The target was the antitoxin Xre/MbcA/ParS-like toxin-binding domain-containing protein from Bacteroidota.

Target sequence: MVSQAVQLKKIKNIPNIRNYADIFFYIRNHTIDWSYLNYLKELTTFSDEVISDWLNISVKTLRAYRKPETTFKDNLKEHIVLILSLYEHGTSVFEHKENFDQWLNTKNVFFDGNEPKNYLDTIMGIKFIDDRLTAIEYGDNV

Starting minibinder sequence: DREAIRRIKEVIRKNKGDAKKLIEELEDMLENQDFSENIKEILRAEIDYLKKRGLKAFLRAMFPVQ

Modelled complex:
Amino acid sequence: MVSQAVQLKKIKNIPNIRNYADIFFYIRNHTIDWSYLNYLKELTTFSDEVISDWLNISVKTLRAYRKPETTFKDNLKEHIVLILSLYEHGTSVFEHKENFDQWLNTKNVFFDGNEPKNYLDTIMGIKFIDDRLTAIEYGDNV
Amino acid sequence: DREAIRRIKEVIRKNKGDAKKLIEELEDMLENQDFSENIKEILRAEIDYLKKRGLKAFLRAMFPVQ
């Protein structure tokens, strides 16, 4: 039986969101299962309620999906992988996942006073936030 | 509320070089009784981020170029 820590080490080489063809082939060539949800939970400081809102499932369903026998629909697989890819980019830009989570949770006048995390419930919202991370990375303001 | 957001953006633009003055002006706006609770929450969040991360980090992350 593989421990959760060993499972986290196996989740590697998630492609950049900017190369959507690579995301497509990653999903087809990997088993996107409960271990990916557990990895997402380890990356983020957000509650199950927030994660379930992102994935458009109930909290009850999210908790059931953390069990080894669960299989996912293709749209859920895609959503999970895109959020994980976003976290790799955001953690790199902010240096630590806690700093990225702080930014995601902070109301921002550039987002009409919305919290950036509120955009992660759609594929286009995830891409929008990734574009903002790229802008922050290259220092396009000031 | 859209007008209030525009005013917050203008205060930030005016004070890109002076963290103390920016904090003072944003805190002055927070004390204005004319703003909605939603706007006050935005101001509290922006001020908190600015104080915790400093001016350069705030401008880079919270107020990117258009």

Every structure and outcome here reflects how a prediction model saw the interface, and none was measured in a lab.

Trial 1 made Arg53Gly in the binder, and per the model, binding fell far below that of the starting design, which remained the incumbent (the best design so far). Arg53, in helix 3, had rested against the target's Asn99, whereas the variant could not be placed on the target with confidence. Glycine has no side chain and tends to destabilize helices, so the mutation may have cost both a contact and local structure.

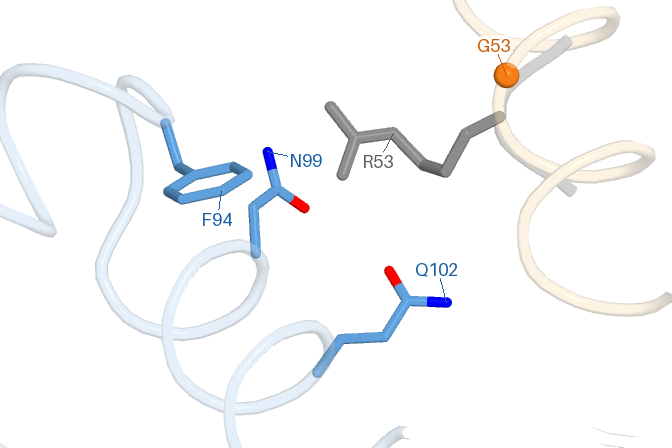
Arg53Gly laid onto the earlier pose, with the old side chain in gray, the new residue in orange and target residues Phe94, Asn99 and Gln102 in blue. These views use one predicted model apiece and draw its polar contacts as dashes; the text counts only contacts that most of the models share.

Trial 2 evaluated Phe63Pro+Val65Asn, which badly hurt predicted binding. In the binder's C-terminal loop, Phe63 had grazed the target's Val109 and Asn141, while Val65 had leaned on Asn141. No reliable bound arrangement emerged afterward. Proline restricts the backbone and asparagine makes a nonpolar site polar, so either could have unsettled the loop.

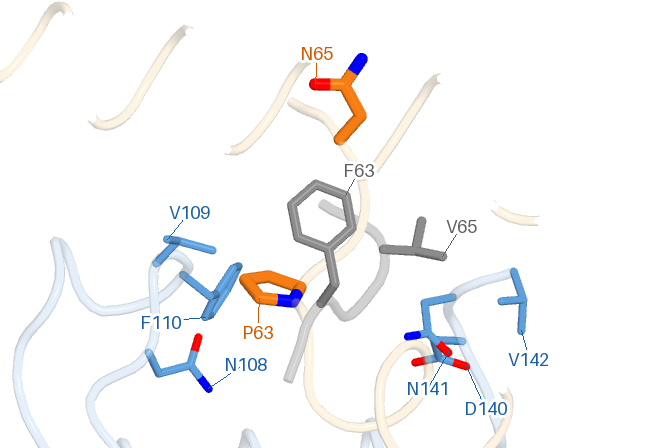
Phe63Pro+Val65Asn overlaid on the earlier pose, near target residues Val109, Phe110 and Asn141.

For Ala61Leu+Phe63Leu, in trial 3, the affinity prediction was a steep decline from the incumbent. Ala61, in binder helix 4, had sat against the target's Phe94 and hydrogen-bonded through its backbone to Trp103. The variant's placement was uncertain. Leucine may have been too bulky for alanine's niche, although the accompanying loop mutation could also have been responsible.

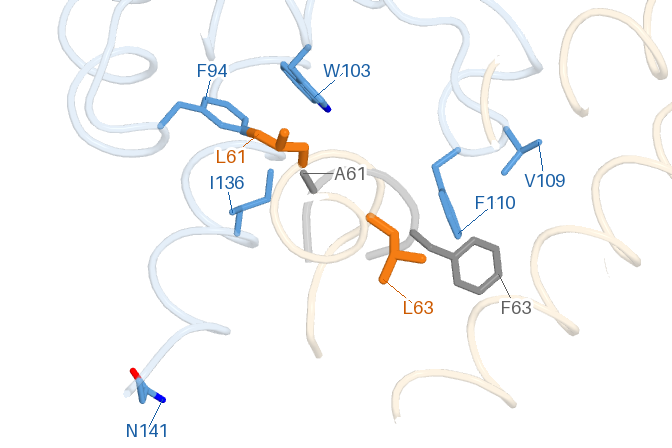
Ala61Leu+Phe63Leu with target residues including Phe94, Trp103, Val109 and Phe110.

After Glu41Tyr+Phe63Gln in trial 4, modelled binding moved sharply downward. Glu41, in binder helix 3, had lain against the target's Lys107, and the model found no convincing complex for the variant. Tyrosine removed a negative charge beside that lysine, while glutamine put a polar group where Phe63 had brushed the target's Val109. Either change might explain the loss.

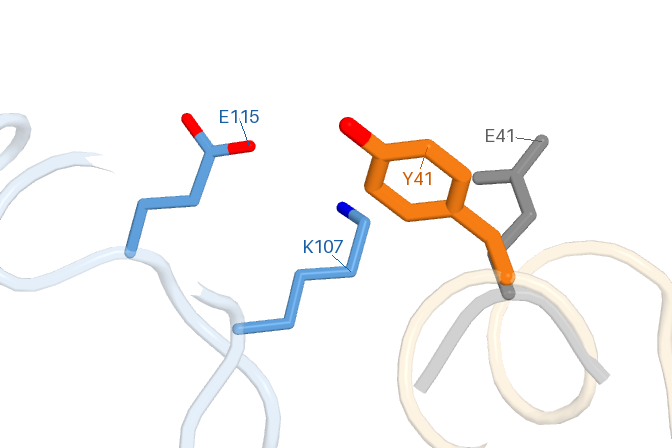
Glu41Tyr superimposed on the earlier pose, beside target residues Lys107 and Glu115.

Trial 5 tested Phe63Met, which helped predicted binding and gave a new incumbent. Where phenylalanine had made only glancing contact, Met63 packed against the target's Phe110 and formed a backbone hydrogen bond to its Arg132. Elsewhere, binder Ile12 gained contact with target Phe110, and binder Val65 with target Ala135. Methionine is hydrophobic but flexible, so it probably settled where a rigid ring could not, letting other binder residues close in too.

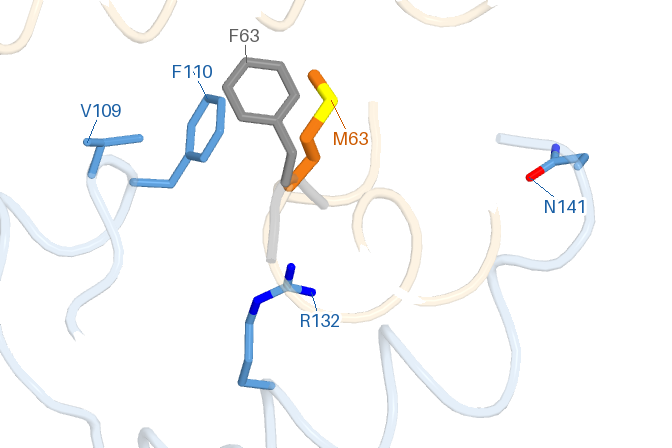
Phe63Met among target residues Val109, Phe110, Arg132 and Asn141.

The affinity forecast for trial 6, Ile42Tyr+Met63Glu, was a large drop from the new incumbent. Ile42, in binder helix 3, had fitted against the target's Lys107 and Gly113, and Met63 against its Phe110. With both replaced, the binder had no trustworthy docked position. Tyrosine may have crowded its site, and glutamate would be costly to bury against an aromatic ring, but the trial did not separate these effects.

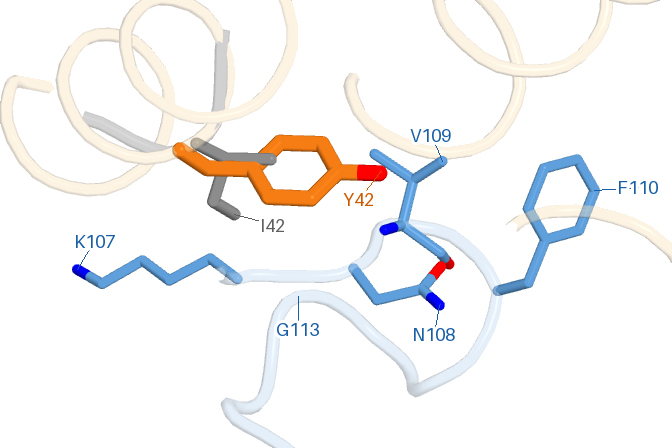
Ile42Tyr laid onto the earlier pose, with target residues including Lys107, Val109 and Gly113.

Trial 7 introduced Met62Gln+Met63Phe, and by the model's estimate binding dropped far below the incumbent's. Met62, in binder helix 4, had packed against the target's Thr106 and Asn108. Gln62 still touched Asn108 and hydrogen-bonded to it, to Trp103 and to the Lys107 backbone. The restored Phe63, however, held no steady contact, binder Ile12 and Pro64 both lost target Phe110, and binder Val65 lost target Ala135. The new hydrogen bonds apparently could not make up for the lost hydrophobic packing.

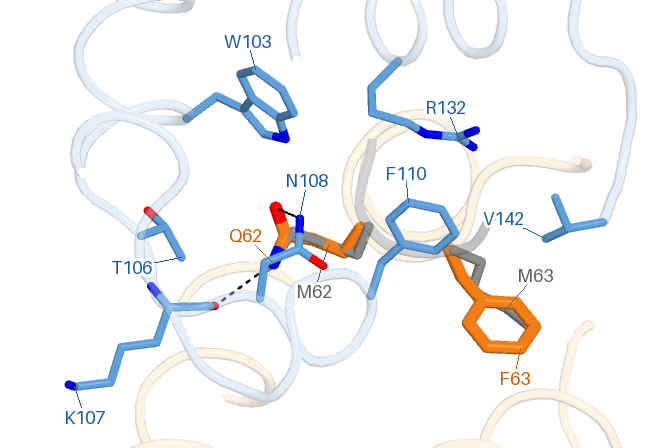
Met62Gln+Met63Phe with target residues including Trp103, Thr106, Lys107, Asn108 and Phe110.

In trial 8, binding was computed for Lys9Tyr, which weakened it greatly. Lys9, in binder helix 1, had lain across the target's Val109 and Phe110, but tyrosine only skimmed Val109. Binder Ile12 and Met63 also came away from Phe110, and Met62 lost its backbone hydrogen bond to target Asn108. Lysine's long carbon chain can serve as a flexible packing surface, and a stiff ring in its place seems to have disturbed the whole cluster.

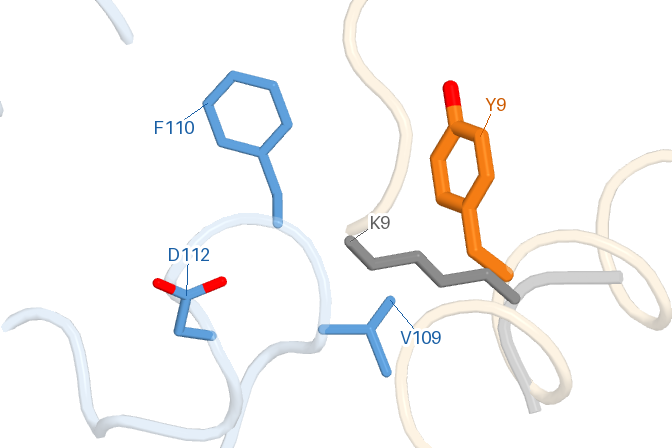
Lys9Tyr beside target residues Val109, Phe110 and Asp112.

For Lys52Glu+Val65Pro, in trial 9, the affinity prediction was an improvement, and both mutations joined Met63 in the incumbent. Lys52, in binder helix 3, had hardly reached the target's Gln102, whereas Glu52 hydrogen-bonded to it, as suits a carboxylate facing an amide. Pro65 kept valine's contact with target Ala135 and may have stiffened the binder's tail. Neither mutation was tried alone, so the gain belonged to the pair.

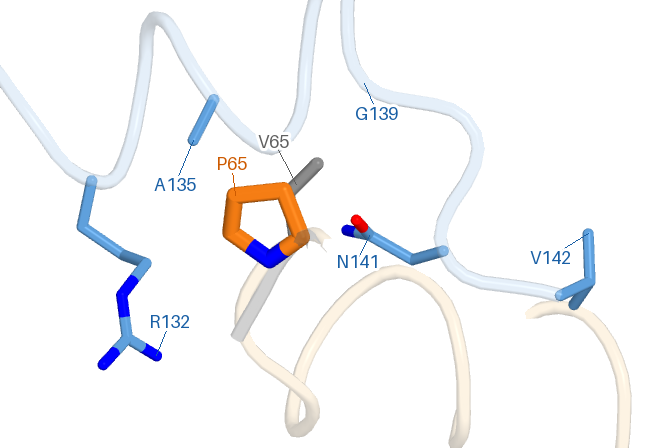
Val65Pro near target residues including Arg132, Ala135 and Asn141.

With Arg2Glu+Glu10Asp in trial 10, modelled binding moved neither up nor down to speak of, and the incumbent stayed. These positions in binder helix 1 had no lasting contact with the target before or after, which probably explains why even a charge reversal mattered so little.

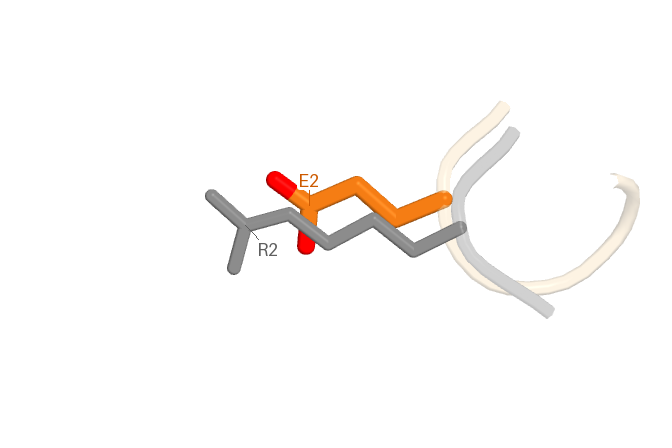
Arg2Glu, with no target residue close enough to be drawn.

Trial 11 evaluated Arg2Glu alone, which neither helped nor hurt predicted binding and was not kept. Binder position 2 again stayed clear of the target. This made it unlikely that the previous pair had concealed large, opposing effects.

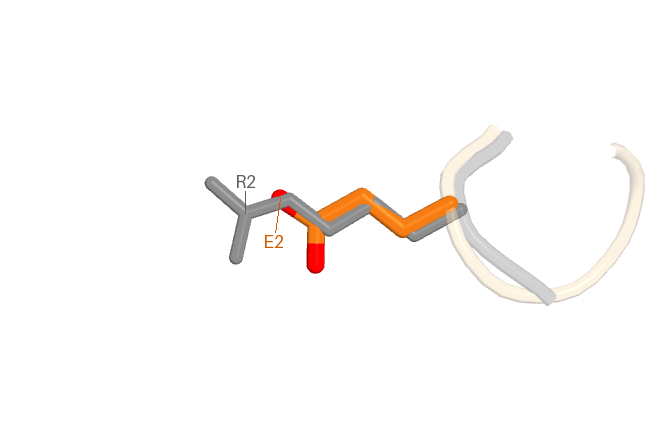
Arg2Glu in close-up, with the target too distant to appear.

The expected affinity for Glu46Asp, in trial 12, showed no real departure from the incumbent, which was retained. Like glutamate, the shorter aspartate in binder helix 3 touched the target's Val109 and hydrogen-bonded to its backbone. Binder Ile42 picked up contact with Val109 while Met62 lost target Thr106, suggesting that the interface absorbed the shortening with a small adjustment.

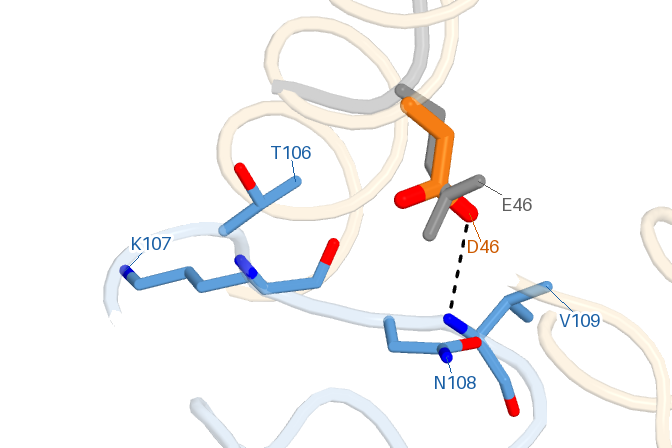
Glu46Asp alongside target residues Thr106, Lys107, Asn108 and Val109.

Trial 13 made Asp18Ser+Glu46Ala, and per the model binding stayed about level, so neither was carried forward. Binder position 18, in a loop, engaged the target in neither form. Ala46 gave up both the hydrogen bond and the packing with target Val109, while binder Ile42 again gained contact there. The bond thus appeared dispensable, perhaps because the new packing compensated or because polar groups must shed water to form such bonds.

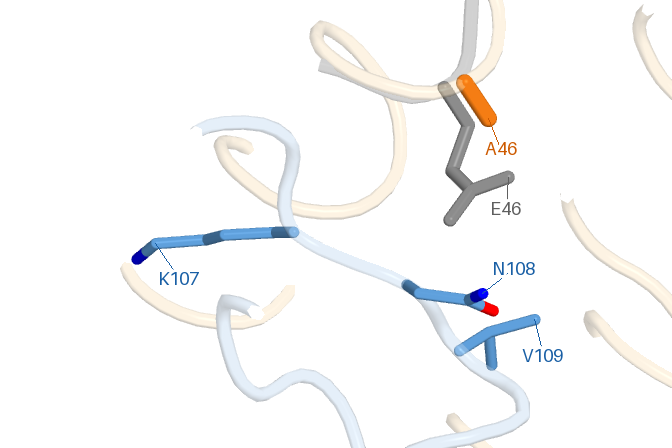
Glu46Ala facing target residues Lys107, Asn108 and Val109.

Trial 14 assessed Ile42Val, which left computed binding much the same and the incumbent in place. Valine preserved the binder's contacts with the target's Lys107 and Gly113. It is branched like isoleucine but one carbon smaller, and that carbon seemed to contribute little.

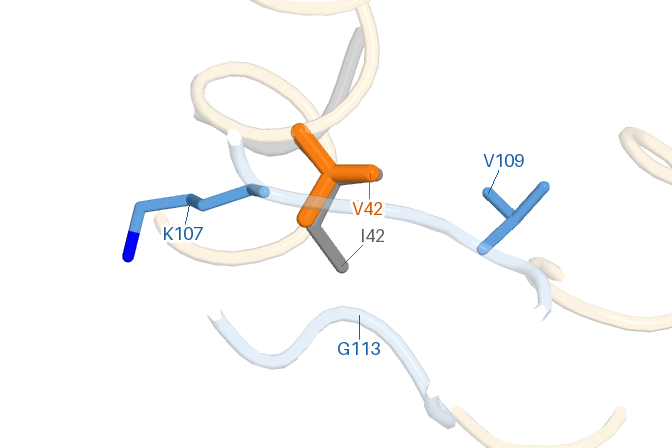
Ile42Val next to target residues Lys107, Val109 and Gly113.

For Met63Arg, in trial 15, predicted affinity showed a severe decline. Arg63 made a backbone hydrogen bond to the target's Arg132, which Met63 no longer did in the incumbent, but it lost the packing against Phe110. Binder Ile12 lost Phe110 as well, and Met62 its backbone bond to target Asn108. This suggested that methionine's value lay in covering the aromatic ring more than in bonding to Arg132.

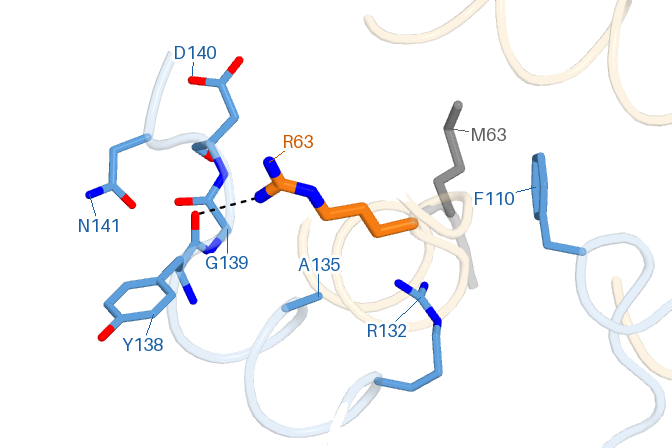
Met63Arg with target residues including Phe110, Arg132, Ala135 and Asp140.

After Ile42Thr in trial 16, modelled binding held roughly steady, and the incumbent stood. Thr42 kept the target's Lys107 and traded Gly113 for Asn108 and Val109, while binder Asn38 gained a hydrogen bond to Lys107. Taken with the valine result, this implied that a compact, branched side chain sufficed here, even a polar one.

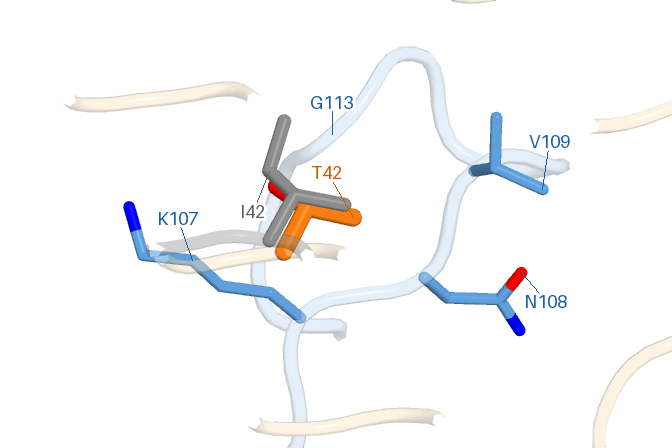
Ile42Thr among target residues Lys107, Asn108, Val109 and Gly113.

Trial 17 examined Ile5Met+Arg13Asn, which made no clear difference to predicted binding and was not adopted. In binder helix 1, Met5 kept isoleucine's contact with the target's Asp112 and also reached Val109, while position 13 only brushed target Phe110 with either side chain. The contacts did not explain why the added packing brought no benefit.

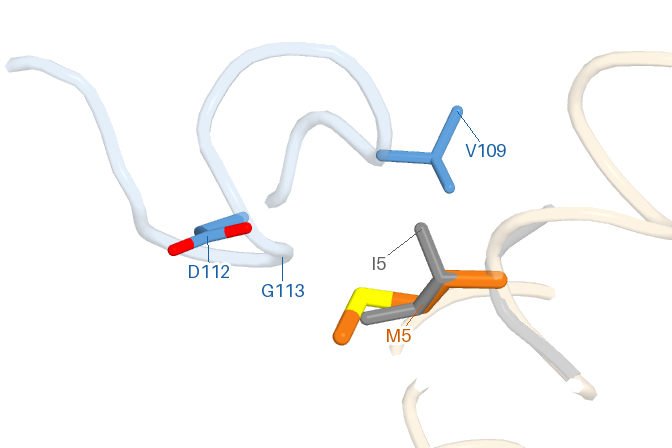
Ile5Met near target residues Val109, Asp112 and Gly113.

The best design overall was the incumbent from trial 9, carrying Phe63Met+Lys52Glu+Val65Pro. Its predicted binding was far better than that of the starting design, and its interface was modelled with confidence.

Final sequence: DREAIRRIKEVIRKNKGDAKKLIEELEDMLENQDFSENIKEILRAEIDYLKERGLKAFLRAMMPPQ

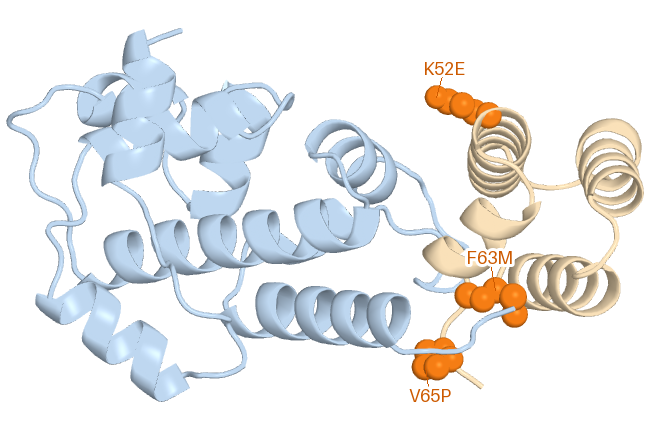
The whole final complex, with the target in pale blue, the binder in pale orange and the side chains changed from the start as orange spheres.

Above all, the predictions favored close packing around the target's Val109 and Phe110, supplied by binder Ile8, Lys9, Ile12, Met63 and Pro64. Position 63 did best with flexible, nonpolar methionine, which outperformed both phenylalanine and arginine in single mutations. Position 9 favored lysine's slender chain over tyrosine's ring. Nearby, binder Ala61 and Met62 combined packing with backbone hydrogen bonds to the target's Trp103 and Asn108, respectively. Keeping a small residue at 61 and methionine at 62 looked prudent, though each was changed only together with position 63.

Along binder helix 3, the predictions favored keeping Arg53, which in the final design reached the target's Asn99 and Gln102. They also favored Glu52 as a hydrogen-bond partner for Gln102, at least when paired with Pro65 against target Ala135. Binder Glu41 ended up in a salt bridge with target Lys107, and position 42 accepted isoleucine, valine or threonine. Binder positions 2, 5, 10, 13, 18 and 46 tolerated the substitutions tried. The clearest things to avoid were glycine at 53, tyrosine at 9, arginine at 63 and, more broadly, changes that loosened the packing on the target's Phe110, even when they added hydrogen bonds.